# Substitutions in a minibinder against a Dokdonia CarboxypepD_reg-like domain-containing protein

Target, the CarboxypepD_reg-like domain-containing protein from Dokdonia: MSYGQIEIRGKVISEYTKEPIWTGYEIKPNIEKHPISYSSEDGSYLIEYLEPNKEYEIILLVYGYEKPLKYIVKTNNGITYKDFLIEPNCNWKTKAQNDWDTSKAQFLLFGSIAPIMNTKADDSFEKKYGIEYFDFGCQPPTFECIIMYNEKIAELMDEKYGKTWRDKARKDIIGL

Starting binder: DFEYYEAILEEKSDAELLAYLGSLLRQYRKLVRRYGDEDDEFIQYNRRQILVVFDVIERRERAR

Folding the sequences together gives this model.
């Protein structure tokens, strides 16, 4: 029989993309006030040195969310597994449709602190299809929201132009 | 409501924060030209990020 620490483990996952979310987290009441801990690249998190059979509040600081997400988790006598499924905080499919209908549609990118510059091919793409690339930089909004937007614009582009535009588009459009 | 964004930015150097602010201002000009409407969700996000950067800078100036 293993007599390991009392722990909470799990993953933070996007409900929309089904992919892991990198997030900050804290736990109360057990507490030394941190610093905030961070999930691993695969979305996994681990909270150690807890008391058994005790209710804790887990506070998630999800990238792109303005307010912390709070959950009550009760430990057992060993490892308690709890995955967090995070719903999007936006409706950017509707925004994409509205932008399309008003000739304001964009393809959303994000990169580093340095701005992404258009190549000649990018300029030609924008002119031909009437769509601008937009770079959110190194701290974009909620990743799922960007995907919702870009997927909707891509759907509308497919409908209007067929799929050949995809061969000319940038390879780093989020969600495509 | 901005504390999450501030925590992420606190890891950046002063030079990185200023470069990011410059990027946000360039993005703001593009968004206003395209949308013209200050209620636009992309504009609102951009303005919130600018405010967070200023909050981090102000806090650092007080600590010096």
């Amino acid at each position: 029989m293993s007599y390991g620490q009392i722990e909470i483990r799990g993953k933070v996952i996007s409900e929309y993309t089904k992919e892991p979310i990198w997030t900050g987290y804290e736990i109360k009441p057990n507490i030394e006030k941190h610093p905030i801990s961070y999930s691993s690249e695969d979305g996994s998190y681990l909270i150690e040195y807890l008391e058994p059979n005790k209710e804790y509040e887990i506070i998630l600081l999800v990238y792109g969310y303005e307010k912390p997400l709070k959950y009550i988790v009760k430990t057992n006598n060993g490892i308690t597994y709890k995955d967090f499924l995070i719903e999007p905080n936006c409706n950017w499919k509707t925004k994409a449709q509205n932008d399309w209908d008003t000739s304001k549609a964009q393809f959303l990118l994000f990169g580093s602190i340095a701005p992404i510059m258009n190549t000649k091919a990018d300029d030609s793409f924008e002119k031909k299809y009437g769509i601008e690339y937009f770079d959110f930089g190194c701290q974009p909004p909620t990743f799922e929201c960007i995907i919702m937007y870009n997927e909707k614009i891509a759907e509308l582009m497919d409908e209007k132009y067929g799929k050949t535009w995809r061969d000319k588009a940038r390879k780093d459009i989020i969600g495509l | 409501d901005f504390e999450y964004y501030e925590a992420i930015l606190e890891e950046k150097s002063d030079a990185e924060l200023l470069a990011y602010l410059g990027s946000l201002l360039r993005q703001y000009r593009k968004l206003v030209r395209r949308y013209g409407d200050e209620d636009d969700e992309f504009i609102q996000y951009n303005r919130r990020q600018i405010l967070v950067v200023f909050d981090v800078i102000e806090r650092r100036e007080r600590a010096r």

All structures here are computed, so every effect on binding is a prediction rather than a measurement.

## L31V and F42Y

My read on L31V with F42Y is a large predicted loss in affinity relative to the starting design. On the binder, L31 in helix 2 rests on target F134, while F42 in helix 3 sits among target W92, K95, L108, F136 and Y149. The variant has no reliable bound pose. Valine may fall short of F134, or tyrosine's hydroxyl may be unwelcome in a largely nonpolar pocket.

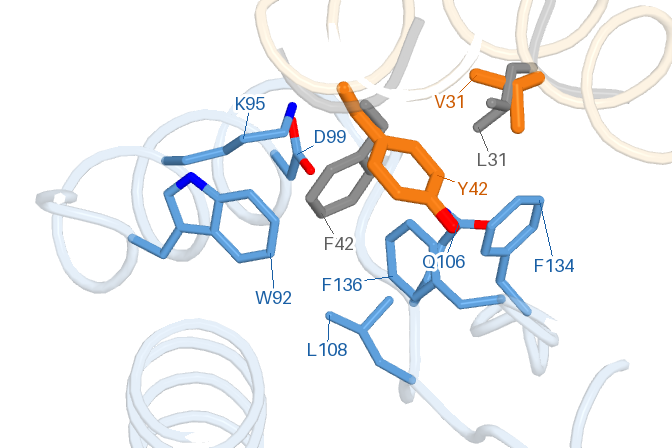
L31V and F42Y overlaid on the earlier pose, with old side chains gray, new ones orange and target residues, including W92, F134 and F136, blue. Here and below, any dashes link polar atoms that lie close in one sampled model; a bond that most other predictions lack is treated as absent in the text.

## Y35K and R48H

The predicted affinity conferred by Y35K with R48H trails that of the running best by a wide margin. Binder Y35 in helix 2 hydrogen-bonds to target D99 and Q106, and binder R48 in helix 3 forms a salt bridge with target E66. No convincing complex emerges. Lysine gives up the ring, and histidine is shorter than arginine and mostly neutral, so either could be responsible.

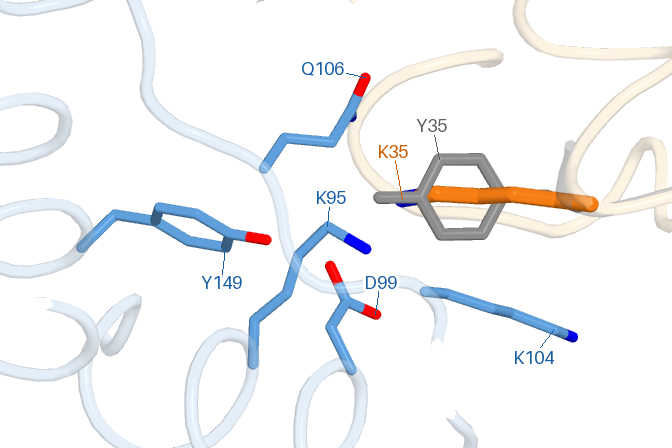
Y35K overlaid on the earlier pose, near target D99, K104 and Q106.

## Y45K

Mutant Y45K shows sharply diminished target binding in the prediction. Binder Y45 in helix 3 lies against target F136, P140 and P141 and hydrogen-bonds to the backbone of Q139 and P140. With lysine, the binder finds no dependable placement. Aromatic rings stack well on proline and phenylalanine, and a flexible, charged chain is probably a poor replacement.

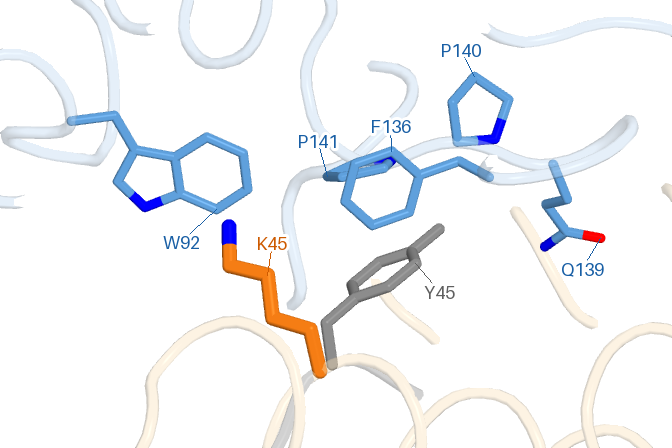
Y45K overlaid on the earlier pose, near target F136, P140 and P141.

## Y35R

Computed binding by the Y35R variant surpasses that of the running best. Where tyrosine hydrogen-bonded to target D99 and Q106, arginine forms a salt bridge with D99 and a hydrogen bond to the K104 backbone. Its guanidinium group plausibly suits this site by combining charge with several donors, which lysine does less well.

The pose also shifts, which may contribute. Binder Y4 leaves target L61 and Y63 for Q139, binder Y5 reaches target I113, and the backbone of binder D1 bonds to target Q139, which binder L9 no longer touches. Y35R is carried forward.

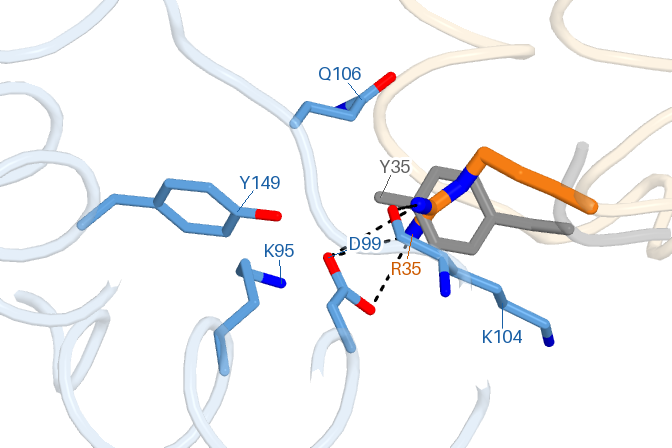
Y35R beside target D99, K104 and Q106.

## R33I and Y45R

When R33I and Y45R are applied, contact with the target should weaken greatly. Binder R33 in helix 2 has no consistent partner at this stage, whereas binder Y45 covers target F136 and P141 and bonds to the Q139 backbone. The modeled complex becomes unreliable. Y45R is the likelier cause, since another long cation, lysine, was costly there on its own.

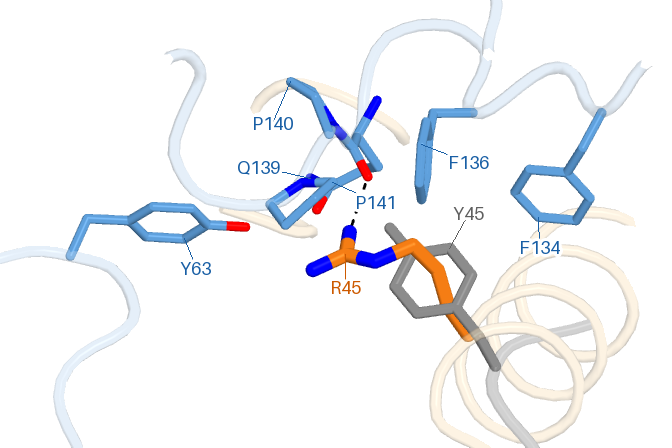
Y45R beside target F136, Q139, P140 and P141.

## Y45H

Against this target, the Y45H variant is predicted to be a worse binder than the running best. Histidine keeps contact with target F136, bonds to its backbone and touches F134 and Q139, but gives up P141 and the Q139 backbone bond. Elsewhere, binder R26 gains target N118 while binder Y4 and Y5 lose contacts with target Q139. The penalty is milder than with lysine, suggesting that a smaller ring does part of tyrosine's job.

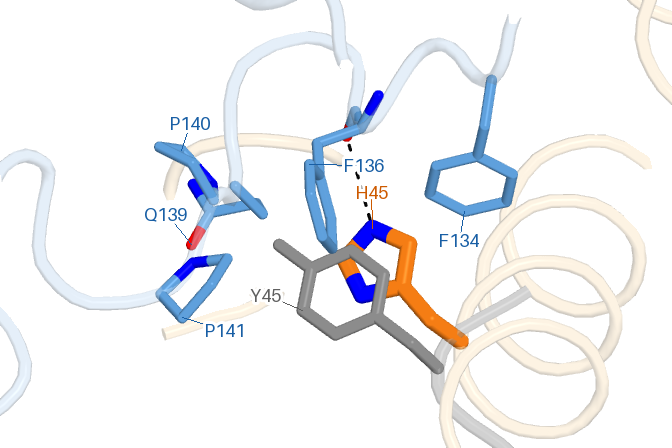
Y45H beside target F134, F136, Q139 and P141.

## S23A and V32L

I read S23A with V32L as a probable gain in modeled affinity. Both lie in binder helix 2. S23 touches target P115 and hydrogen-bonds to its backbone, and alanine keeps only the nonpolar contact. Position 32 has no lasting target contact with either residue. The contacts do not explain the gain, though both new residues favor helices more than the old ones and may steady the fold. Both are carried forward.

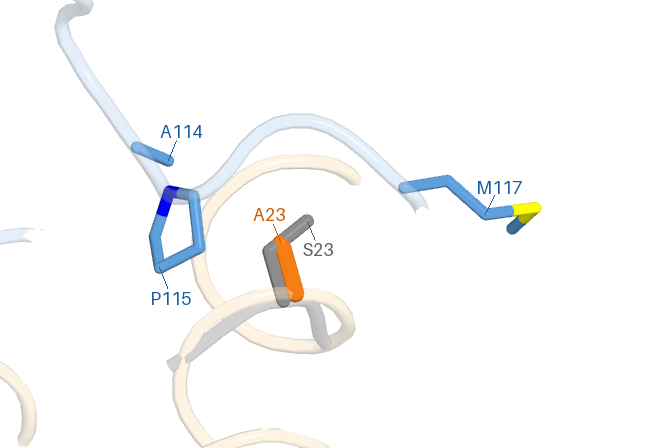
S23A beside target A114, P115 and M117.

## L24V and E41Q

The affinity expected from L24V with E41Q falls far below that of the running best. Binder L24 in helix 2 leans on target P115, and binder E41 in helix 3 forms a salt bridge with target K95. The variant yields no trustworthy pose. Valine is shorter and less suited to a helix, while glutamine removes the negative charge, and their effects cannot be separated.

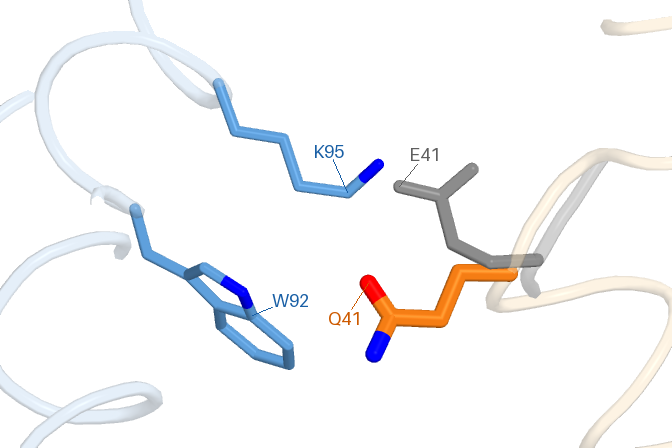
E41Q beside target W92 and K95.

## D1E and K12L

For mutant D1E/K12L, predicted target binding is greatly diminished. At the binder's N-terminus, glutamate keeps aspartate's backbone bond to target Q139. In the loop after helix 1, K12 only grazes target I113, whereas leucine settles against it. Binder I8 and N46 also gain contacts, but binder Y5 loses its hold on I113 and binder Y4 leaves target Q139. Those tyrosine contacts may be worth more than their replacements.

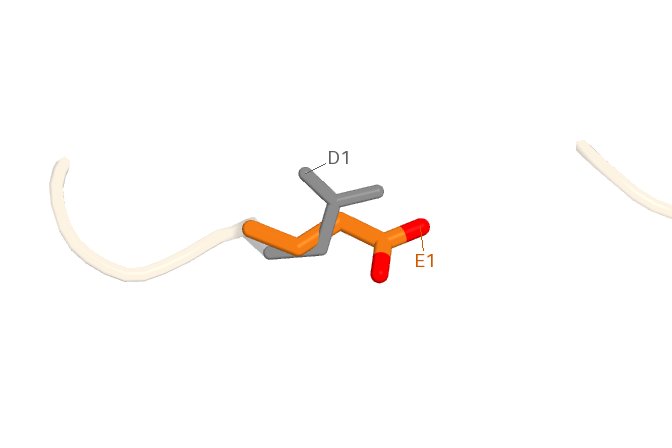
D1E, with no target residue near enough to be drawn.

## L31F and R34L

Modeled binding by the L31F/R34L variant lags far behind that of the running best. In binder helix 2, F31 retains leucine's contact with target F134 and extends to Q106. R34 hydrogen-bonds to the backbone of target S103, A105 and G130 and touches K104 and E132, whereas L34 simply rests on K104 and Q106. Polar contacts appear elsewhere, including one from binder R35 to target Q106. Crowding by the ring or the loss of arginine's bonds could account for the drop.

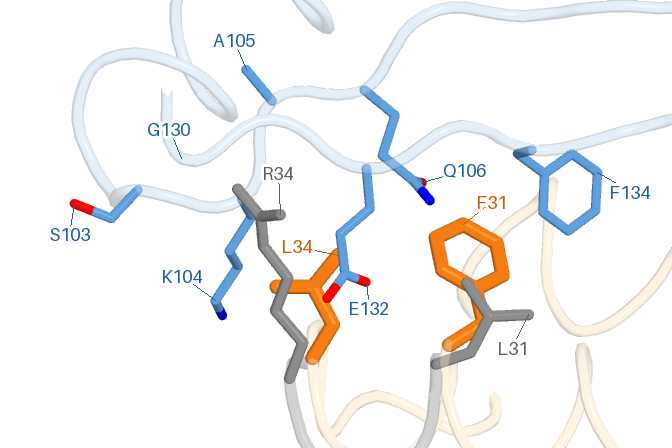
L31F and R34L beside target K104, Q106, E132 and F134.

## Y4F and Y20H

With Y4F and Y20H applied, the hold on the target should weaken severely. Binder Y4 in helix 1 lies on target Q139 and also makes a backbone hydrogen bond with it, while binder Y20 in helix 2 covers target I113 and A114. No credible pose results. Phenylalanine keeps the ring, so I suspect the smaller, more polar histidine on that nonpolar patch, though neither is tested alone.

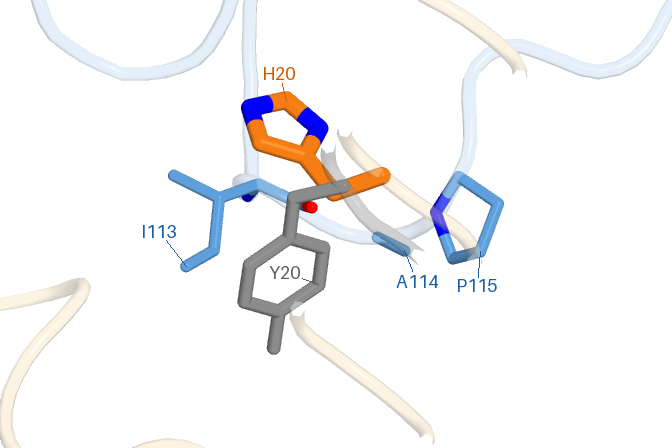
Y20H beside target I113, A114 and P115.

## R35L and F42H

The R35L/F42H variant is computed to be a much worse binder than the running best. Leucine cannot reproduce the salt bridge from binder R35 to target D99 or its bond to the K104 backbone. Histidine brings polar atoms to the site where binder F42 meets target L108, F134, F136 and Y149. The binder's placement becomes uncertain, and either change could suffice.

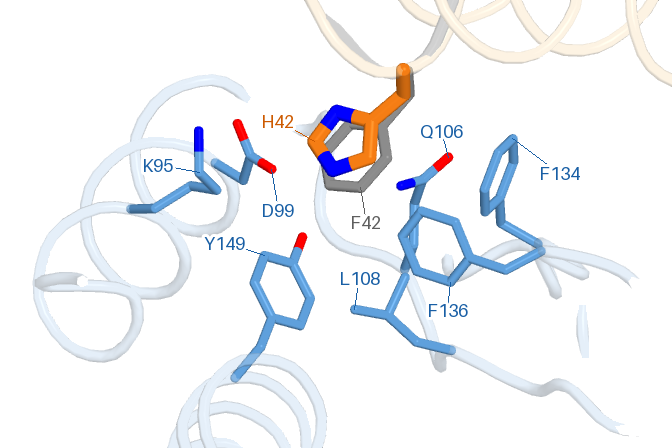
F42H overlaid on the earlier pose, near target L108, F134, F136 and Y149.

## Q27L

My read on Q27L is a steep loss in predicted affinity. Binder Q27 in helix 2 fits against target P115 and F134 and hydrogen-bonds to the D135 backbone. Leucine leaves the complex without a well-defined pose. It offers nonpolar surface but has no amide, so that hydrogen bond probably helps to position the helix.

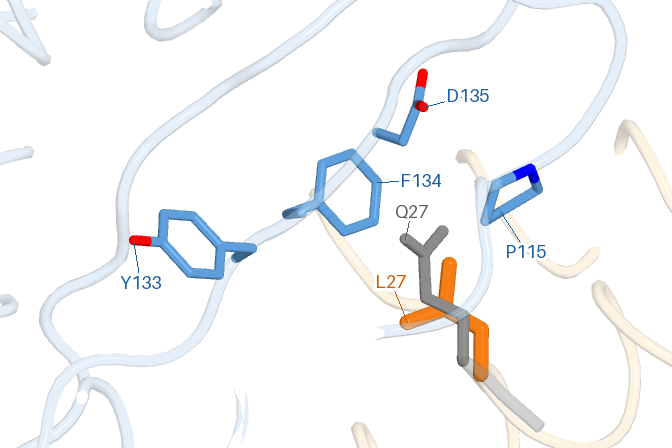
Q27L overlaid on the earlier pose, near target P115, F134 and D135.

## E3V and Y20K

The computed affinity conferred by E3V with Y20K trails that of the running best badly. Position 3 in binder helix 1 only brushes target Q139 with either residue. K20 trades tyrosine's contacts with target I113 and A114 for a salt bridge with D135. Despite some new contacts elsewhere, binder L24 and Q27 both lose target P115. The ion pair seems not to repay the lost nonpolar contact along this target loop.

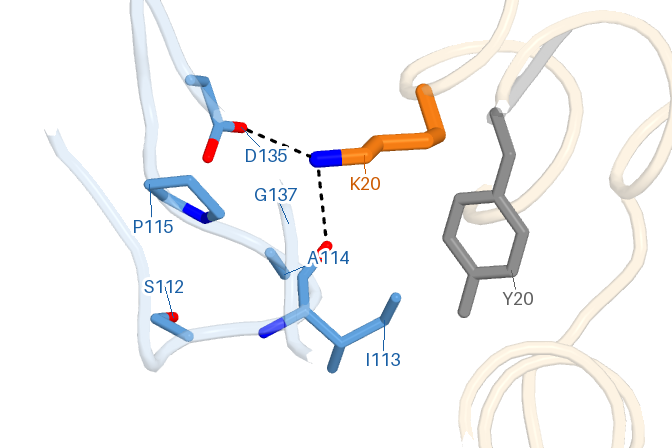
Y20K beside target I113, A114, P115 and D135.

## R34E and R35M

Mutant R34E/R35M has heavily diminished target binding in the model. Glutamate cannot donate the hydrogen bonds from binder R34 to the target backbone, and it puts negative charge near target E132. Methionine cannot replace the salt bridge from binder R35 to target D99. No reliable complex forms, perhaps through repulsion, lost attraction or both.

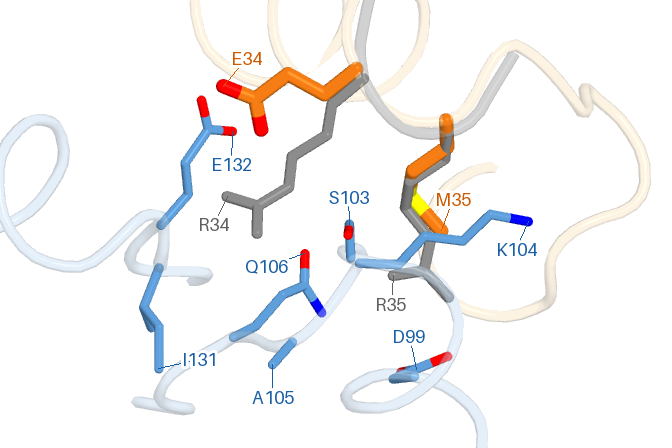
R34E and R35M overlaid on the earlier pose, near target D99, K104 and E132.

## I8F and F42W

Predicted binding by the I8F/F42W variant falls well short of the running best, by a large margin. Binder I8 in helix 1 touches target I113, and binder F42 occupies the pocket lined by target L108, F134, F136 and Y149. Both substitutions add bulk, and the pose becomes doubtful. The pocket may be too tight for tryptophan, although every change at position 42 comes paired with another.

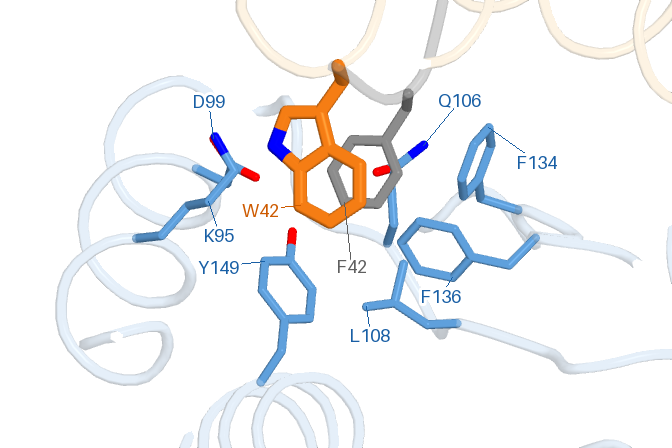
F42W beside target L108, F134, F136 and Y149.

## R34L and E41D

When R34L and E41D are applied, binding to the target should strengthen. Binder L34 gives up arginine's bonds to the target backbone and lies against target K104 and Q106, while binder R35 gains a hydrogen bond to Q106. Binder D41 keeps the salt bridge with target K95 on a shorter side chain.

The same changes at positions 34 and 35 appeared with L31F/R34L, so L31F now looks the likelier cause of that loss, unless D41 supplies the difference. Neither substitution can take sole credit here, and both are carried forward.

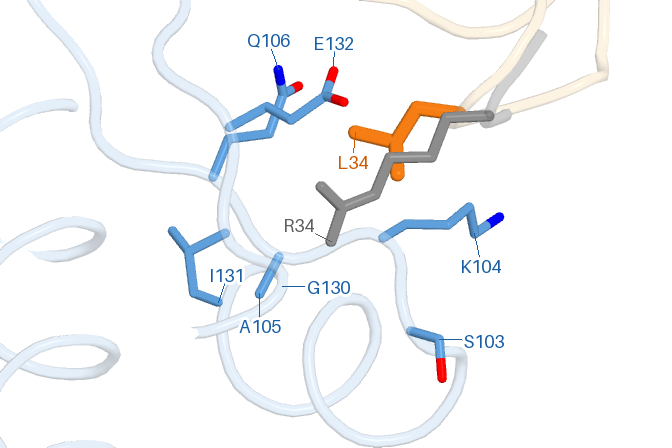
R34L beside target K104, Q106 and E132.

## K12Y

Toward the target, the K12Y variant is expected to be a far worse binder than the running best. Binder K12 scarcely reaches target I113, but tyrosine lies against it and bonds to its backbone. Binder Y20 gains target P115, while binder Y5 loses its own bond to the I113 backbone and binder Y4 loses target C138 and its backbone bond with Q139. As with D1E/K12L, closer contact at position 12 seems to come at the expense of helix 1.

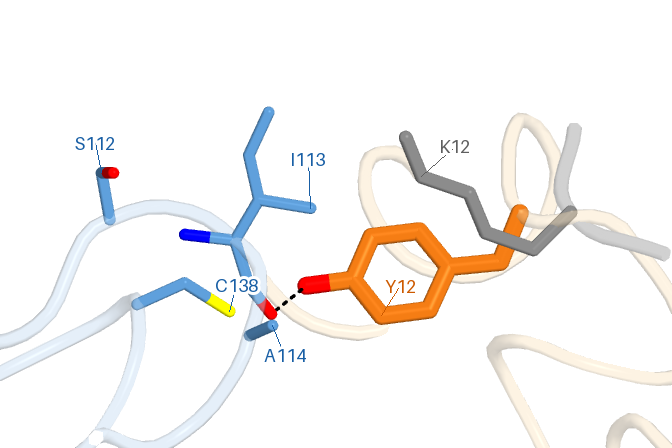
K12Y beside target S112, I113, A114 and C138.

## The final design and what the target favors

The best design overall carries S23A, V32L, R34L, Y35R and E41D. It is predicted to bind far better than the starting design, with a confidently modeled interface.

Final binder: DFEYYEAILEEKSDAELLAYLGALLRQYRKLLRLRGDEDDDFIQYNRRQILVVFDVIERRERAR

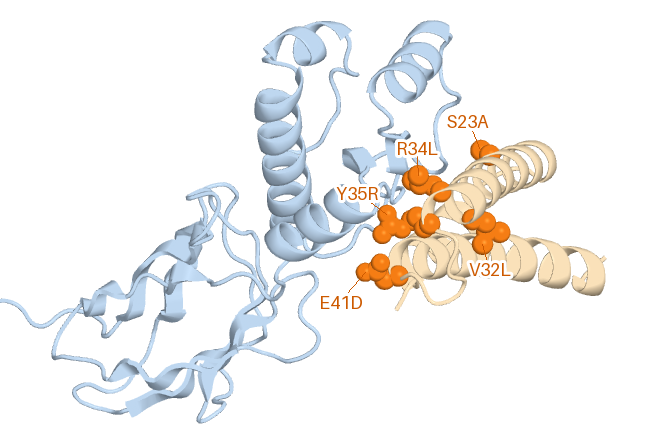
The final complex, with the target pale blue, the binder pale orange and the side chains that differ from the start as orange spheres.

The predictions favor an aromatic core on the binder, with F42 in the pocket formed by target W92, L108, F134, F136 and Y149, and Y45 across target F136, P140 and P141. Binder Q27 supplies an amide for the target D135 backbone, and binder L31 rests on target F134. Binder Y20, A23 and L24 offer nonpolar surface to the target loop from I113 to P115, while binder Y4 and Y5 hold target C138, Q139 and I113.

Around this core, they favor arginine at binder position 35 for target D99, K104 and Q106, and an acid at 41 for target K95. Leucine suits position 34, at least alongside D41. Binder K30 and R33 also pair with target E126 and E132, though their worth is not isolated.

The clearest things to avoid are replacing binder Y45 with a cation or smaller ring, removing the amide of Q27, and placing a bulky hydrophobic residue at 12. Paired substitutions also argue, less firmly, against resizing L31, altering F42 or Y20, and neutralizing positions 35 or 41. In these models, a new contact is seldom worth displacing an established one.